Substitutions in a minibinder against a Pseudomonas TIGR02444 family protein

The target is a TIGR02444 family protein from Pseudomonas, possibly a single domain of it. Its site is helical, with an aromatic and aliphatic pocket flanked by polar and charged side chains.

Target sequence: MPKDLWDFALALYALPGVEEACLRAQDAGENVCLLLCGAWLESRRIAWRADRQRLLQNLTQAHESAFIAPLRALRNSWRSAAASDTEVAVLREEVKQLELRAERLLLQRLQAACQSWPGDMSGGDAGACHSWARHLTDDATLRQLLRYESAG

Starting binder, 82 residues in three helices: MKKYKLTEEQKQALKILQEELKKNGIDLDEDLEDEEGEYEEYFVEIAKEALAILSESLDNGNIFSYQRAIDEVLELAEKYKQ

Structures and binding outcomes here all come from prediction, not from measurement. Every substitution is made in the binder, on the best design so far, called the incumbent.

1. Q: Binder Ser65 hydrogen-bonds to target Tyr13 and Glu19, and binder Arg68 forms a salt bridge with that glutamate. Is S65V/R68E likely to harm binding?

A: Yes, severe harm is predicted, and the starting design stays. No reliable pose emerges. Removing a hydroxyl and placing a negative charge near Glu19 plausibly both hurt.

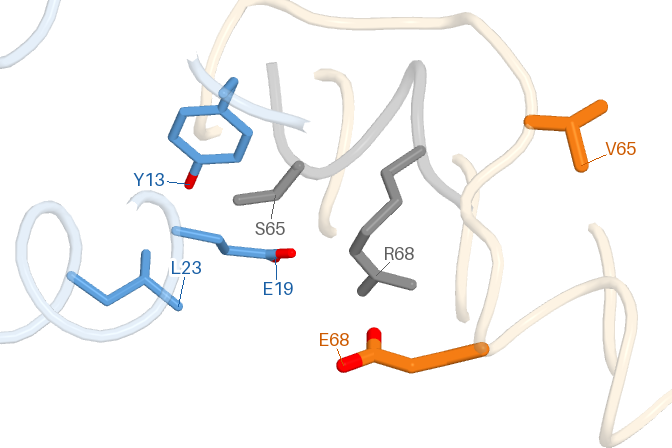
S65V/R68E laid onto the earlier pose near target Tyr13, Glu19 and Leu23, with old side chains gray, new ones orange and target residues blue. Dashes in these pictures mark polar contacts in a single prediction; the text goes by what most predictions agree on, which may be fewer bonds.

2. Q: Binder Glu8 grazes target Val90, Asp59 pairs with the target's basic cluster (Arg75, Arg79, Arg92, Lys96), and Gln67 lies against target Trp6 and Leu10. What is the net effect of E8P/D59E/Q67Y?

A: A net gain in predicted binding, making this the incumbent. Glu59 still engages the cluster, Tyr67 keeps glutamine's partners, and Pro8 has no lasting contact. An aromatic ring may suit that nonpolar patch better, though no substitution is isolated.

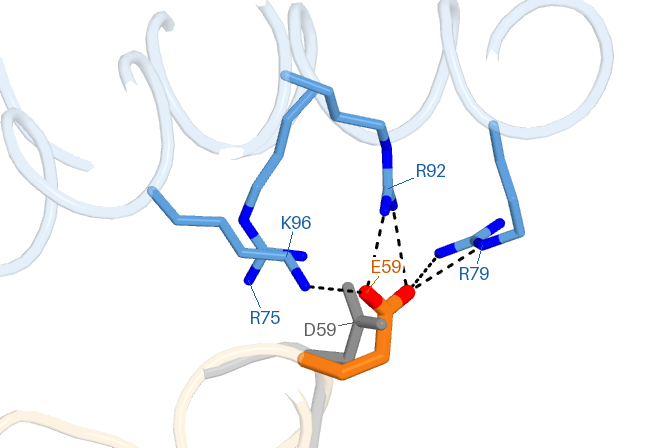
D59E with target Arg75, Arg79, Arg92 and Lys96.

3. Q: Binder Ser55 hydrogen-bonds to target Glu93 and Lys96, Ile63 nestles among target Trp6, Leu100, Glu103 and Arg104, and Tyr67 covers target Trp6 and Leu10. Which word describes the predicted binding consequence of S55T/I63L/Y67H?

A: Decline. It is steep, and the binder cannot be placed reliably. These mild-looking substitutions may disturb a close fit of shapes.

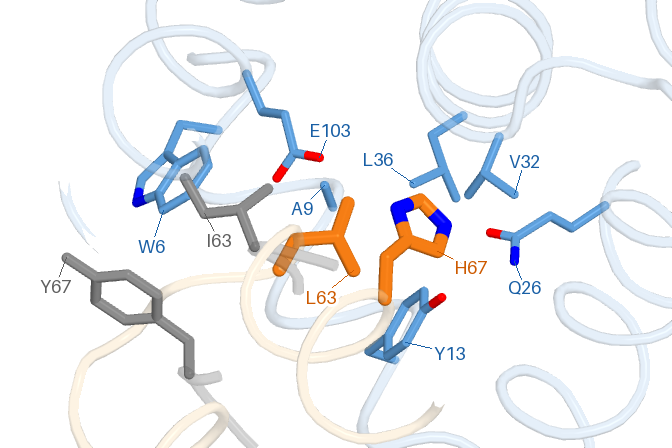
I63L/Y67H with target residues including Trp6, Tyr13 and Glu103.

4. Q: Binder Glu59 meets the basic cluster, while Ile63 and Tyr66 both touch target Leu100. Is E59N/I63F/Y66S likely to harm binding?

A: Yes, the expected harm is large, with no dependable pose. Lost charge, crowding at position 63 and lost aromatic packing are all possible causes.

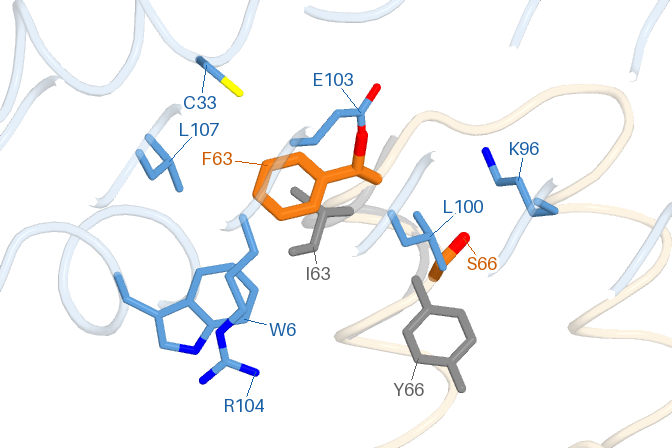
I63F/Y66S with target residues including Trp6, Leu100 and Glu103.

5. Q: Binder Glu9 rests on target Val90, while Gln12 and Lys15 have no consistent partners. What is the net effect of E9V/Q12Y/K15E?

A: A net gain in computed binding, and a new incumbent. Val9 touches target Ala89 and Val90, Tyr12 spreads over target Val90, Glu93, Glu94 and Gln97, and Glu15 stays unengaged. Broader packing by the binder's first helix probably helps.

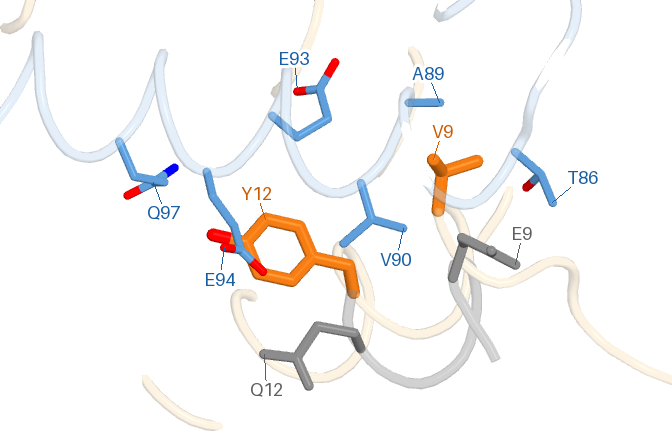
E9V/Q12Y, with the old binder laid onto the new pose, near target Ala89, Val90, Glu93 and Glu94.

6. Q: Binder Ser55 bonds to target Glu93 and Lys96, Glu59 pairs with the basic cluster, and Tyr66 leans on target Leu100. What is predicted for binding with S55L/E59D/Y66L?

A: Decline. The drop is large and the pose uncertain. Leucine cannot replace serine's side-chain hydrogen bonds, which may matter, although the other substitutions could contribute.

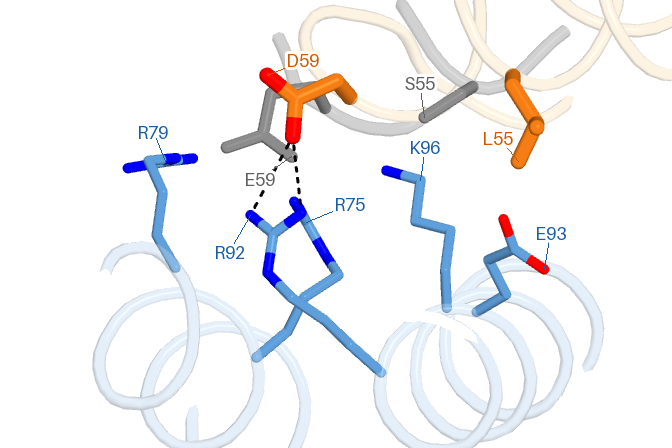
S55L/E59D with target Arg75, Arg79, Arg92, Glu93 and Lys96.

7. Q: Binder Gly61, in a loop, makes a backbone hydrogen bond to target Gln26, and Ser65 bonds to target Tyr13. Is G61Y/S65A likely to harm binding?

A: Yes, it is predicted to be very harmful. Tyr61 lies against target Arg75 and Glu99 without the Gln26 bond, and Ala65 only brushes target Tyr13 and Glu19. The added packing apparently cannot repay the lost hydrogen bonds.

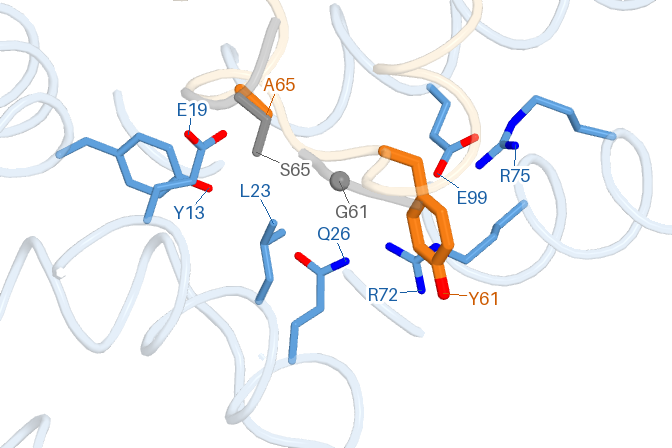
G61Y/S65A with target residues including Tyr13, Gln26, Arg75 and Glu99.

8. Q: Binder Tyr12 covers the patch around target Val90, Gly61 bonds to target Gln26, and Arg68 engages target Tyr13, Ala14 and Glu19. What is the net effect of Y12G/G61T/R68M?

A: A large net loss in modelled binding. Thr61 keeps the backbone bond, but Gly12 loses contact. Met68 still packs, without the Glu19 salt bridge or the bond to Tyr13's backbone, and binder Ser55 loses its hydrogen bonds. These losses probably add up.

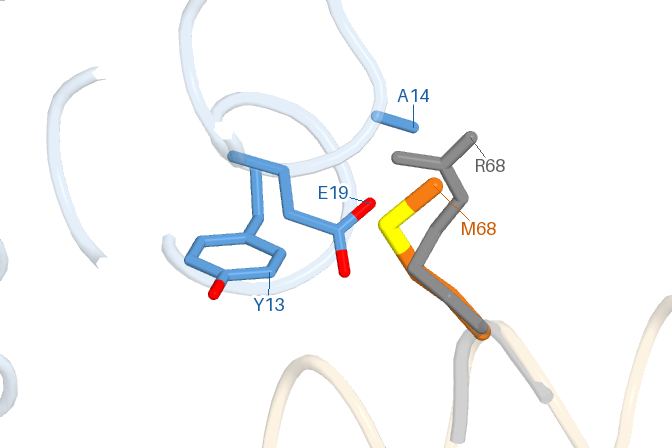
R68M with target Tyr13, Ala14 and Glu19.

9. Q: Binder Leu58 touches target Lys96 and Leu100, with a backbone bond to Arg75. Binder Phe64 fills the target pocket of Trp6, Ala9, Tyr13, Val32, Cys33, Leu36 and Leu107. What binding change is predicted for L58I/F64Y?

A: None. The design is about level, so the incumbent stays. Both replacements keep the same partners, suggesting some tolerance for similar side chains here.

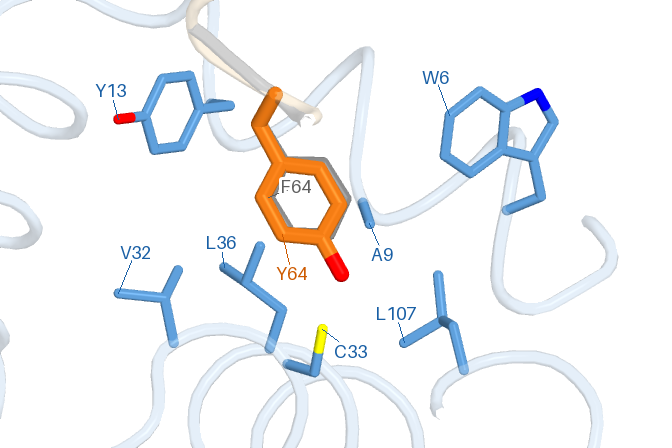
F64Y with target residues including Trp6, Tyr13, Val32 and Leu36.

10. Q: Binder Asn62 hydrogen-bonds to target Tyr13 and Gln26, and Ile63 contacts target Trp6, Leu100, Glu103 and Arg104. Is N62S/I63V likely to harm binding?

A: Yes, weaker binding is predicted. Ser62 bonds only to Tyr13, while Val63 gives up Trp6, Arg104 and the backbone bond to Glu103. The shorter side chains seem unable to span their sites.

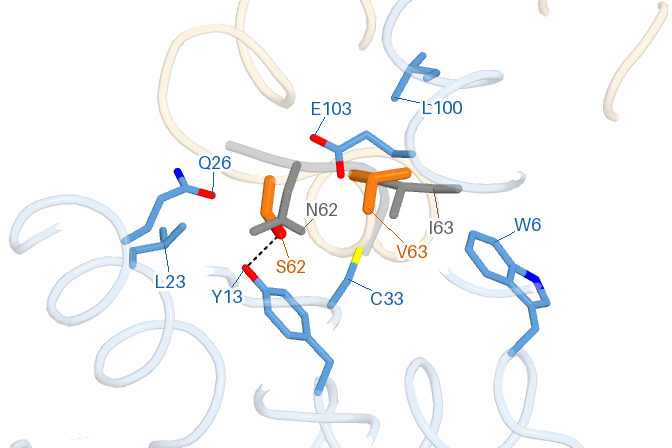
N62S/I63V with target residues including Trp6, Tyr13, Gln26 and Glu103.

11. Q: Binder Tyr12 lies across target Val90, Glu93, Glu94 and Gln97, and Asn62 links target Tyr13 and Gln26. What is the net effect of Y12F/N62V?

A: A heavy net loss in predicted binding. Phe12 keeps tyrosine's partners. Val62 trades hydrogen bonds for packing against target Tyr13, Leu23 and Val32, and binder Gly61 loses its Gln26 bond. The disrupted loop is the likelier cause, though it is not tested alone.

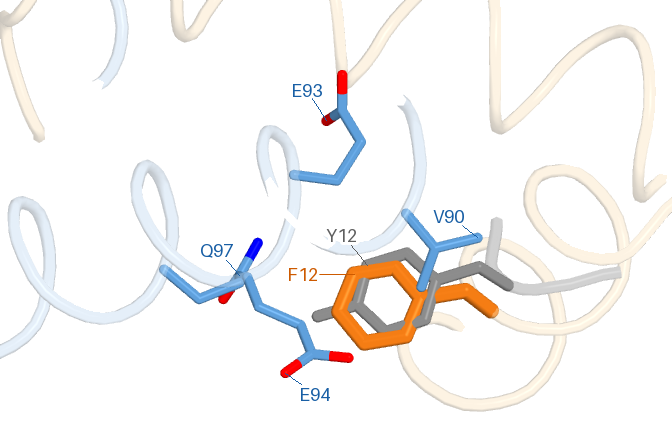
Y12F with target Val90, Glu93, Glu94 and Gln97.

12. Q: Neither Ala13 nor Tyr80 of the binder consistently touches the target. Which word describes the computed binding consequence of A13F/Y80K?

A: Improvement. This becomes the incumbent. Phe13 reaches target Glu93, Lys80 stays unengaged, and target Gln97 exchanges packing with binder Tyr12 and Ile16 for a hydrogen bond from binder Tyr66. The new contacts may seat the helices better.

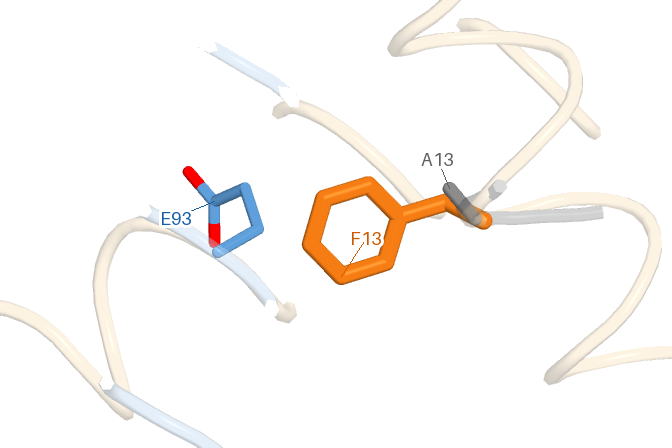
A13F with target Glu93.

13. Q: Binder Leu58 and Ile63 both pack against target Leu100, among other partners, and Arg68 pairs with target Glu19. Is L58M/I63R/R68Q likely to harm binding?

A: Yes, predicted binding falls sharply, leaving no trustworthy pose. Putting arginine in a largely nonpolar spot while removing the charge facing Glu19 is a plausible explanation.

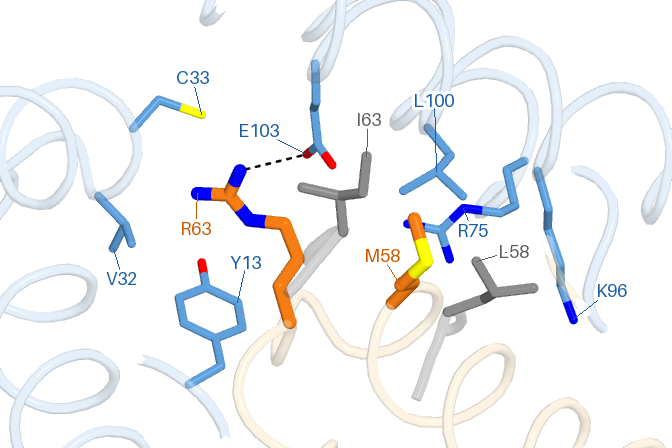
L58M/I63R with target residues including Lys96, Leu100 and Glu103.

14. Q: Binder Leu21, Phe43 and Glu78, one in each helix, lack persistent target contacts. What is the net effect of L21A/F43Y/E78K?

A: Essentially no net effect on predicted binding, and the incumbent stays. The replacements also sit outside the interface, which probably explains this, although binder Tyr67 slips off target Leu10.

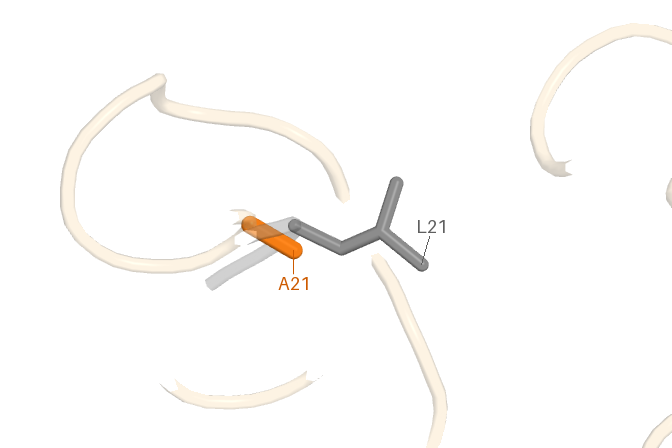
L21A, with no target residue near enough to draw.

15. Q: Binder Gln10 has no regular partner, and Asn60 makes a backbone hydrogen bond to target Gln26. What binding change is expected from Q10E/N60R?

A: None. The design roughly ties and is not kept. Glu10 remains unengaged and Arg60 retains the bond, which presumably depends little on the side chain.

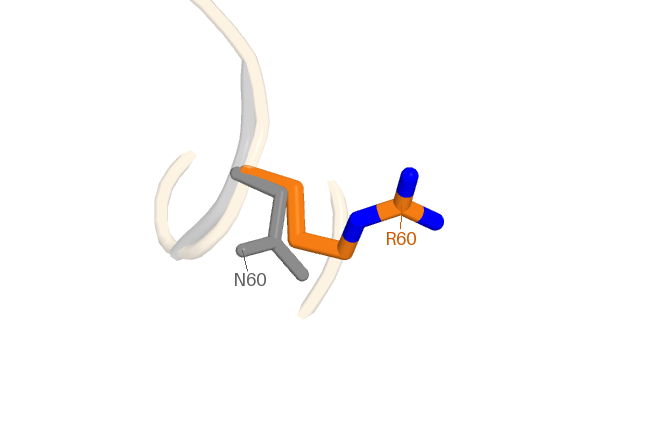
N60R, with no target residue near enough to draw.

16. Q: Binder Asp31, in a loop, and Ile46, in the second helix, make no sustained target contact. Is D31K/I46L likely to harm binding?

A: No, it is predicted to be about neutral, and the incumbent stays. Neither replacement engages the target, which is the likely reason.

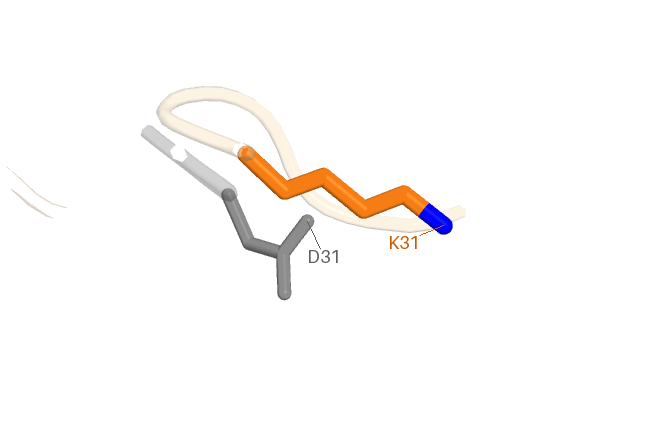
D31K, with no target residue near enough to draw.

17. Q: Binder Pro8 now touches target Thr86, Glu59 pairs with the whole basic cluster, and Tyr67 covers target Trp6 and Leu10. What is the net effect of P8E/E59D/Y67Q?

A: A net loss in predicted binding. Glu8 only skims the target, Asp59 misses target Lys96, and Gln67 keeps tyrosine's partners. This reversal supports the gain in design 2 without singling out a cause, particularly as aspartate does reach Lys96 in the starting design.

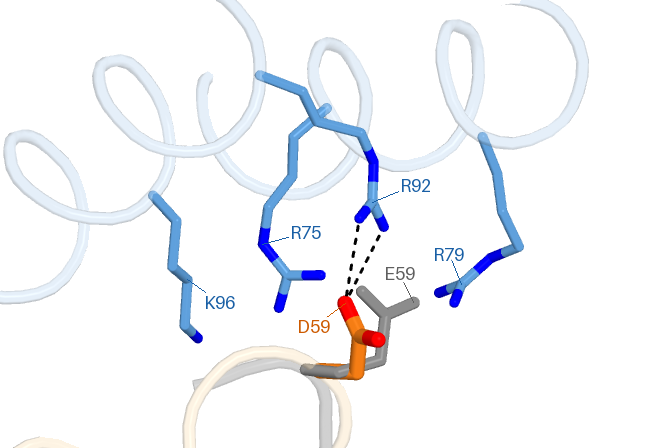
E59D with target Arg75, Arg79, Arg92 and Lys96.

Design 12 is the best overall, with predicted binding far better than the start. It carries E8P/D59E/Q67Y, E9V/Q12Y/K15E and A13F/Y80K.

Final sequence: MKKYKLTPVQKYFLEILQEELKKNGIDLDEDLEDEEGEYEEYFVEIAKEALAILSESLENGNIFSYYRAIDEVLELAEKKKQ

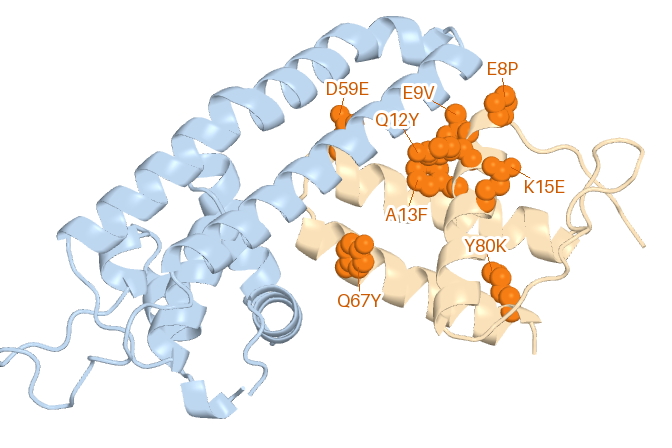
The final complex, with the target pale blue, the binder pale orange and side chains that differ from the start as orange spheres.

The predictions favor a binder with a hydrophobic center: Ile63 beside an aromatic ring at 64 in the target's pocket, supported by leucine or isoleucine at 58 and tyrosines at 66 and 67. Around it they favor matched polar groups, with Gly61, Asn62 and Ser65 bonding to the target's Tyr13, Glu19 and Gln26 rim, and Ser55 to target Glu93 and Lys96. An acidic side chain at 59 suits the basic cluster, and arginine at 68 suits target Glu19. On the first helix, nonpolar residues at 8 and 9 and aromatic ones at 12 and 13 extend the interface.

The predictions disfavor designs that remove those side-chain hydrogen bonds or charge pairs, or that replace Gly61 or Ile63, although each such substitution is seen only alongside others. Designs altered solely outside the interface make little predicted difference.